Nanobody variants against a bacterial addiction module antitoxin

The target is a bacterial addiction module antitoxin: MTAPSKTFDFQDRDNLLRDPEQASIYLAECLEDGDMELFQEALRNVAKAQIGGVRAVAEQAHLSRENLYRALSKNGKPQLETVSKMLSALGLKFTVTPAHR

The starting binder is a nanobody, numbered sequentially along its chain: DVQLVESGGGLVQPGGSLRLSCAASGFTFDEADVGWFRQAPGKEREFIGAIDPIGVLTWYAYSEKGRFTISRDNSKNTLYLQMNSLRPEDTAVYYCAAYETGLETGDTTIYWGQGTLVTVSS

Every structure and mutation effect here comes from computer prediction, not measurement.

What does T101W do in the binder's CDR3 loop? It is expected to hurt, so the starting design remains the running best. Tryptophan still rests against target Lys48 but loses the backbone hydrogen bond that threonine makes to it, and binder Glu104 loses its hydrogen bond to target Tyr69. The bulky ring may displace the loop.

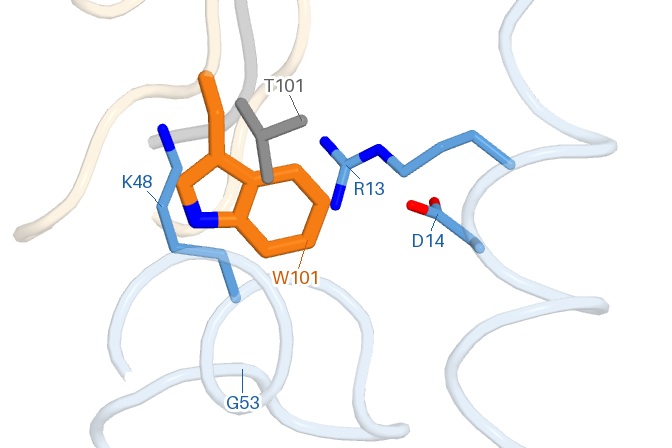
T101W near target Arg13, Asp14, Lys48 and Gly53, with the old side chain gray, the new one orange and target residues blue. Only one of the repeated predictions is pictured each time, with dashes for its possible hydrogen bonds; the text counts only contacts that most of the models share.

How do D52G and G106A fare together? The modelled interaction gets much weaker. Beforehand, binder Asp52 lies against target Tyr26 and hydrogen-bonds to it, while binder Gly106 only grazes the target. The variant cannot be placed reliably, and neither mutation can be blamed alone.

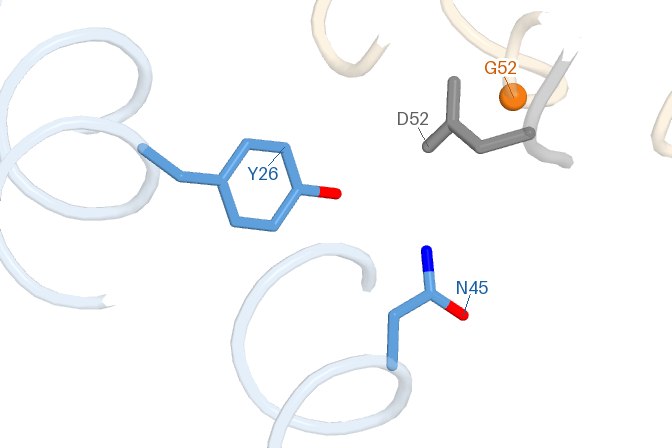
D52G beside target Tyr26 and Asn45.

What comes of A97K in CDR3? Predicted binding stays about the same, and the mutation is not kept. Lysine preserves alanine's contact with target Phe10 and adds a salt bridge to target Asp9. Losses elsewhere may offset that gain, including the hydrogen bond from binder Tyr99 to target Asp14.

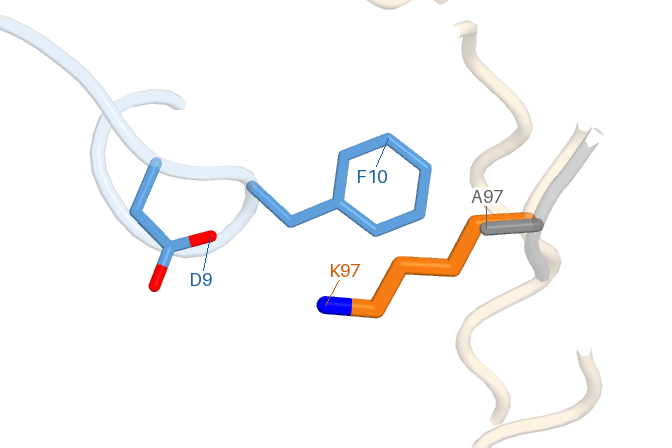
A97K with target Asp9 and Phe10.

What happens when E31D is paired with L57V? The pair is predicted to destabilize the complex. Binder Asp31 keeps the salt bridge to target Arg44 and adds a backbone hydrogen bond to target Lys48. However, the shorter valine no longer reaches target Arg13, and binder Trp59 loses its hydrogen bond to the backbone of target Asp9. These CDR2 losses may outweigh the gain.

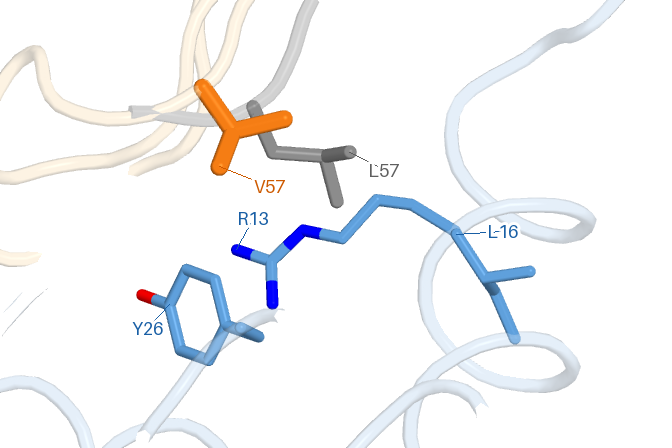
L57V near target Arg13, Leu16 and Tyr26.

How does the design respond to G35E? This is expected to hurt badly, and no dependable binding arrangement emerges. Binder Gly35 sits just within reach of target Phe10, where there is probably little room for a long, charged side chain.

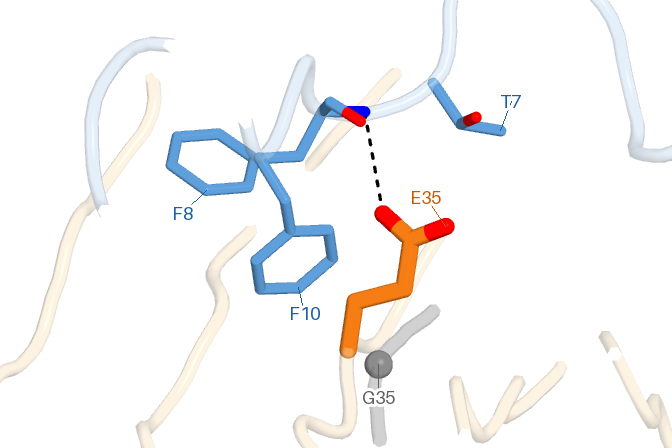
G35E with target Thr7, Phe8 and Phe10.

What about L103Q in CDR3? The modelled interaction gets weaker. Leucine nestles against target Arg44, Lys48, Val54 and Tyr69, whereas glutamine only brushes them and loses the backbone hydrogen bond with Val54. This patch, including the hydrocarbon stems of its charged residues, seems to prefer a nonpolar partner.

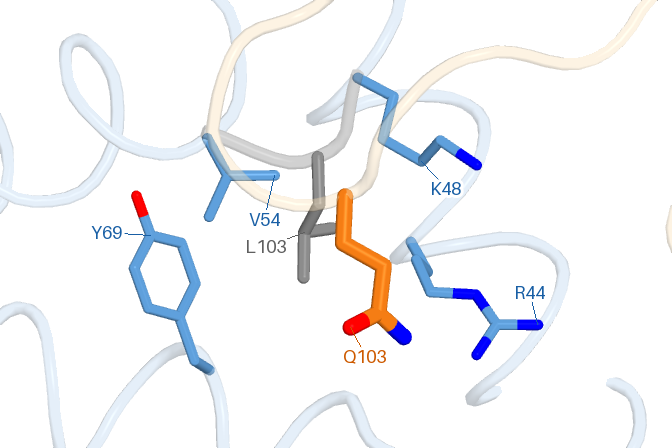
L103Q among target Arg44, Lys48, Val54 and Tyr69.

What is the effect of Y99R in the same loop? It is predicted to stabilize the complex, and this variant becomes the running best. Arginine lies against target Phe10 as tyrosine does, but turns the hydrogen bond with target Asp14 into a salt bridge. That pairing apparently outweighs the like charge of nearby target Arg13 and the loss of binder Glu104's salt bridge to target Arg65.

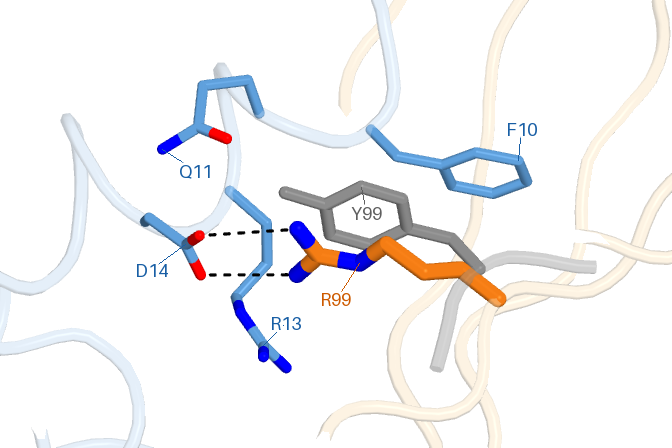
Y99R with target Phe10, Gln11, Arg13 and Asp14.

With Y99R carried forward, what does E31F do in CDR1? The modelled interaction is essentially unchanged, so glutamate stays. Phenylalanine trades a salt bridge with target Arg44 for packing against Arg44 and Lys74, seemingly an even exchange.

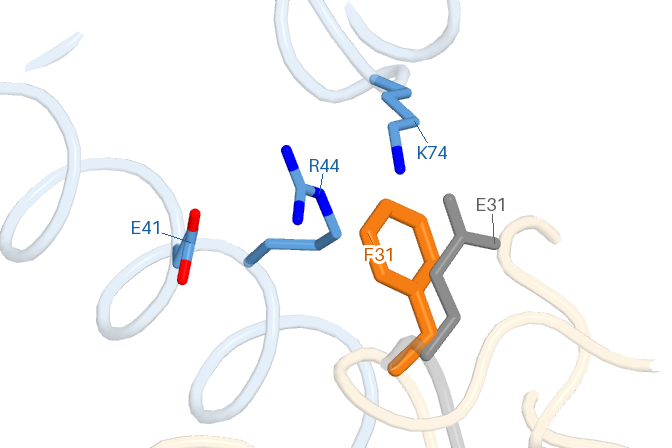
E31F near target Glu41, Arg44 and Lys74.

What follows from combining D33Q and A98W? The complex is predicted to be far less stable. Binder position 33 keeps touching target Phe10 but loses its salt bridge to target Arg13, while tryptophan, like alanine, hardly meets Phe10. The binder shifts, and its Leu57 leaves target Leu16 and Leu17. The lost charge, the added bulk or both could be responsible.

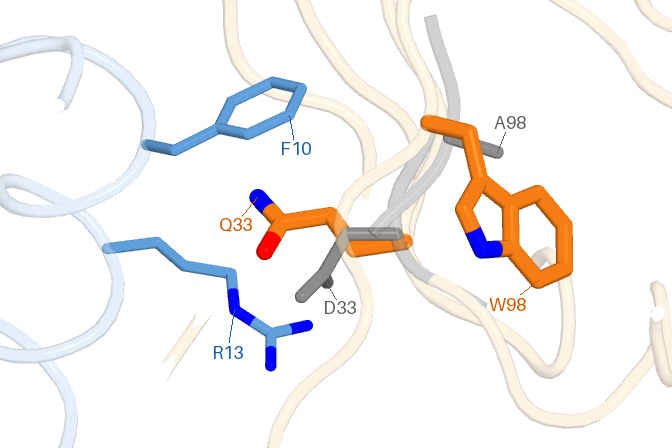
D33Q and A98W beside target Phe10 and Arg13.

How does a round with D52L and R99E turn out? The pair is expected to hurt greatly, leaving the binder's placement uncertain. It removes the side chains that hydrogen-bond to target Tyr26 and pair with target Asp14, though this round cannot separate their effects.

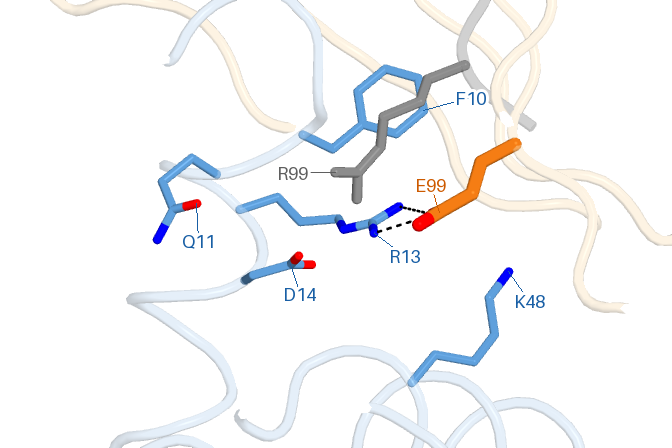
R99E near target Phe10, Arg13, Asp14 and Lys48.

What does the charge reversal E104R do in CDR3? The modelled interaction gets stronger, and the mutation joins Y99R in the running best. Glutamate at this stage only skims target Arg55. Arginine forms a salt bridge with target Glu66, rests on target Tyr69 and makes a backbone hydrogen bond to it, while binder Leu103 gains contact with target Leu72. A long, positive side chain appears well matched to this acidic and aromatic pair.

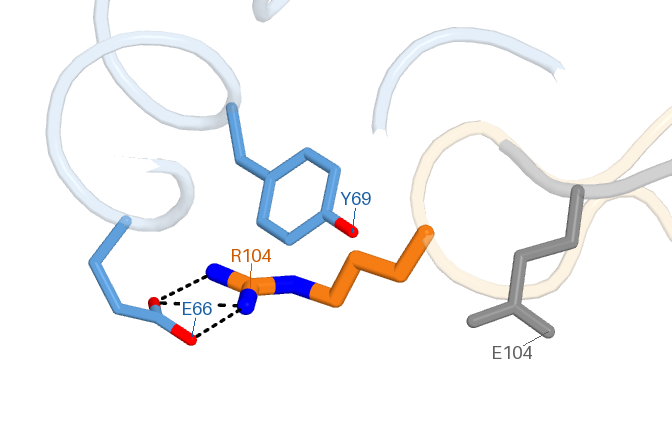
E104R with target Glu66 and Tyr69, the old binder overlaid on the new pose.

And R99E on its own? It is expected to hurt. Glutamate maintains the contact with target Phe10 but gives up the salt bridge to target Asp14, whose negative charge probably repels it.

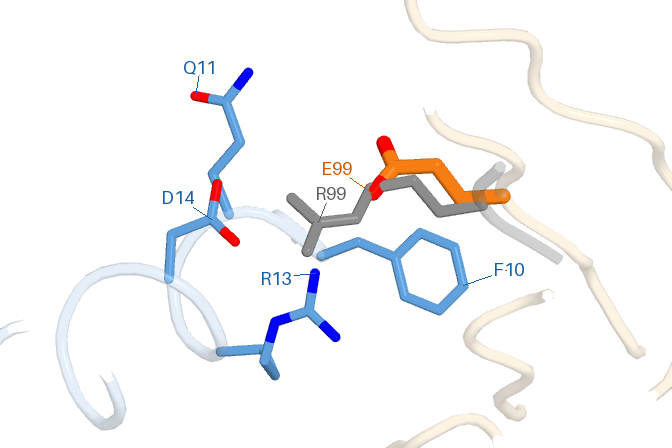
R99E beside target Phe10, Gln11, Arg13 and Asp14.

How does R104Y compare with the running best? Predicted binding weakens. Tyrosine settles against target Arg55, with a hydrogen bond between their backbones, but abandons target Glu66 and Tyr69. Binder Leu103 also parts from target Leu72. The new contacts seem a poor substitute for arginine's.

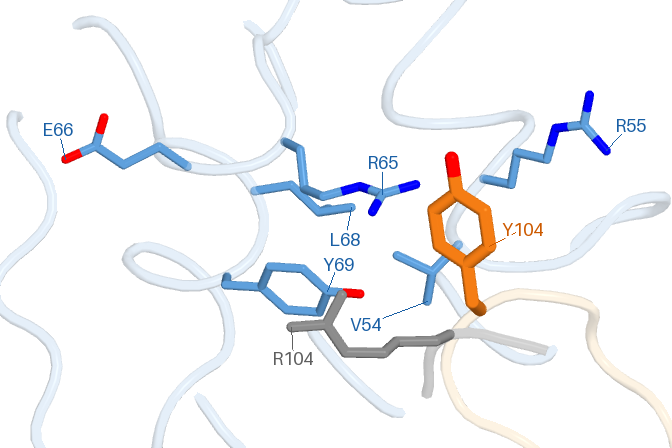
R104Y near target Arg55, Arg65, Glu66 and Tyr69.

What happens when E31D is paired with T101I? The pair is expected to help, and both enter the running best. Binder Glu31 has only glancing contacts by now, whereas Asp31 forms salt bridges with target Arg44 and Lys48 and leans on target Lys74. Isoleucine retains threonine's packing and backbone hydrogen bond with Lys48. The salt bridges are a plausible cause, but neither mutation is tested alone, and E31D also appears in the earlier, unfavorable pairing with L57V.

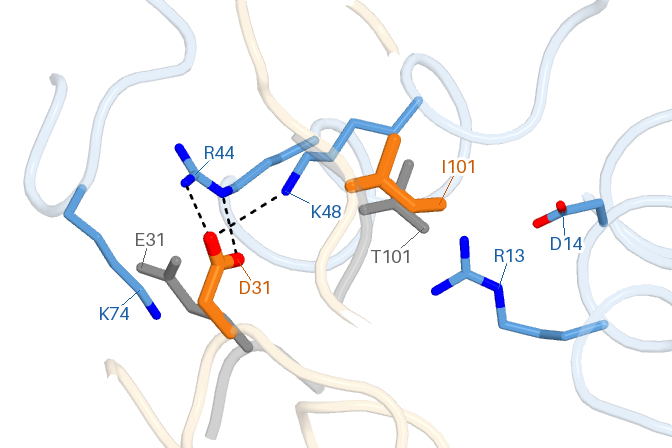
E31D and T101I with target Arg13, Asp14, Arg44, Lys48 and Lys74.

What does R104E do in this setting? It is predicted to destabilize the complex. Glutamate touches target Tyr69 and makes backbone hydrogen bonds with target Val54 and Arg55, but the salt bridge to target Glu66 disappears. As with tyrosine, backbone bonding does not appear to replace that charge pair.

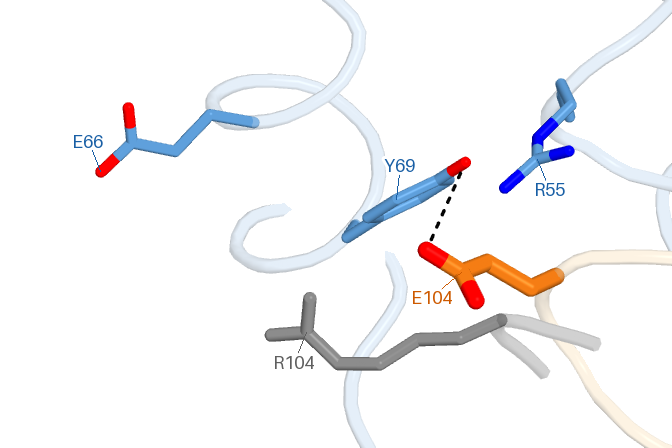
R104E beside target Arg55, Glu66 and Tyr69.

How does R99I fare? The modelled interaction gets weaker. Isoleucine still meets target Phe10 but has no polar group to offer target Asp14, suggesting that nonpolar contact does only part of this position's job.

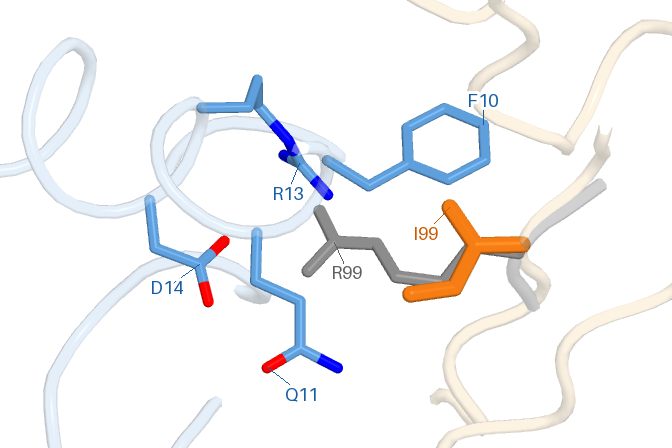
R99I with target Phe10, Gln11, Arg13 and Asp14.

What comes of G102R in CDR3? It is expected to make little difference, and glycine stays. Neither residue holds a consistent contact with the target, so the added charge seems to find no partner.

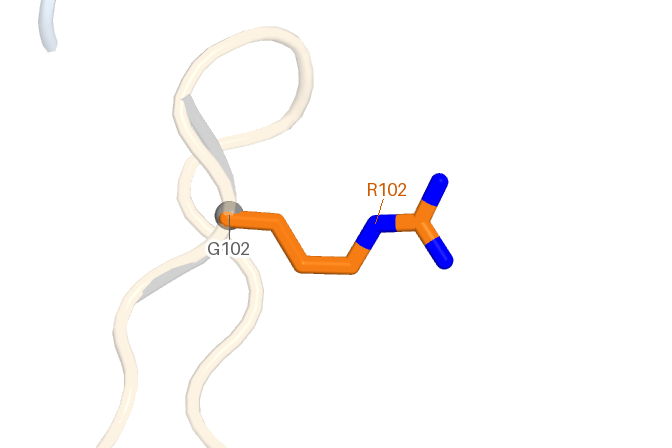
G102R, with no target residue near enough to draw.

What is the effect of R99T? It is predicted to destabilize the complex severely. Threonine keeps contact with target Phe10 and loses the salt bridge to target Asp14. The contacts do not explain why it fares so much worse than isoleucine or glutamate.

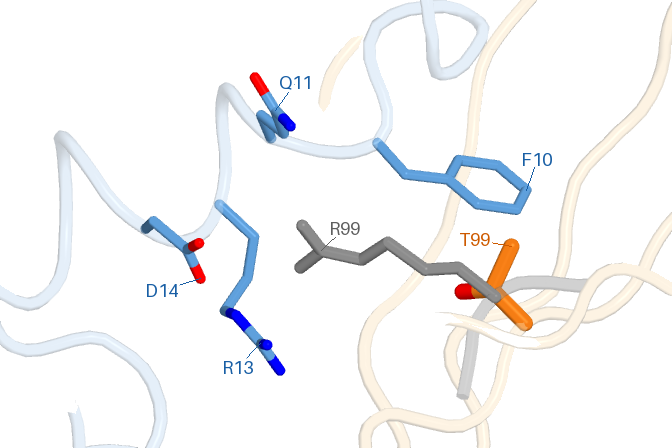
R99T near target Phe10, Gln11, Arg13 and Asp14.

The best design overall carries E31D, Y99R, T101I and E104R, and its modelled interaction is far stronger than that of the start: DVQLVESGGGLVQPGGSLRLSCAASGFTFDDADVGWFRQAPGKEREFIGAIDPIGVLTWYAYSEKGRFTISRDNSKNTLYLQMNSLRPEDTAVYYCAAREIGLRTGDTTIYWGQGTLVTVSS

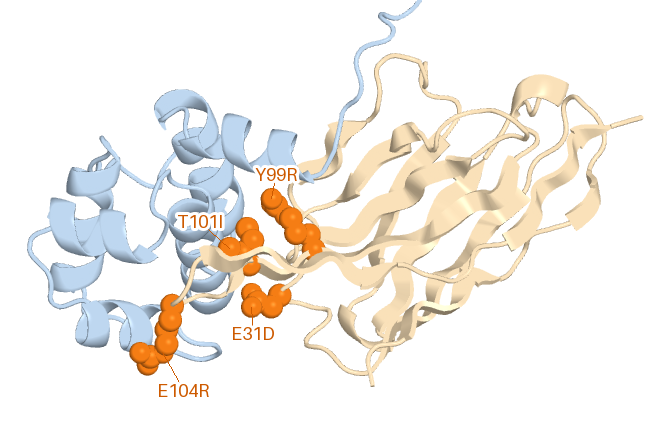
The final complex, with the target pale blue, the binder pale orange and side chains that differ from the start as orange spheres.

So what does this target want from a binder? The predictions favor a nonpolar core with well-matched charges around it. In the confidently modelled final complex, target Phe10 is surrounded by binder residues including Phe37, Ala50, Trp59 and Ala97. Target Tyr26 meets binder Ile54, Val56 and Leu57 and hydrogen-bonds with binder Asp52.

The clearest preferences, each supported by single mutations, are for arginine at binder position 99 facing target Asp14, arginine at 104 facing target Glu66 and Tyr69, and nonpolar leucine at 103. Aspartates at binder positions 30, 31 and 33 complement target Lys74, Arg44, Lys48 and Arg13, and isoleucine fits at 101, though their individual contributions are not isolated.

The predictions argue against replacing either arginine, or placing glutamate at binder position 35, tryptophan at 101 or glutamine at 103. Paired mutations also suggest leaving binder Asp33 and Asp52 alone. A new salt bridge, as A97K shows, may bring no predicted gain when other contacts are lost along with it.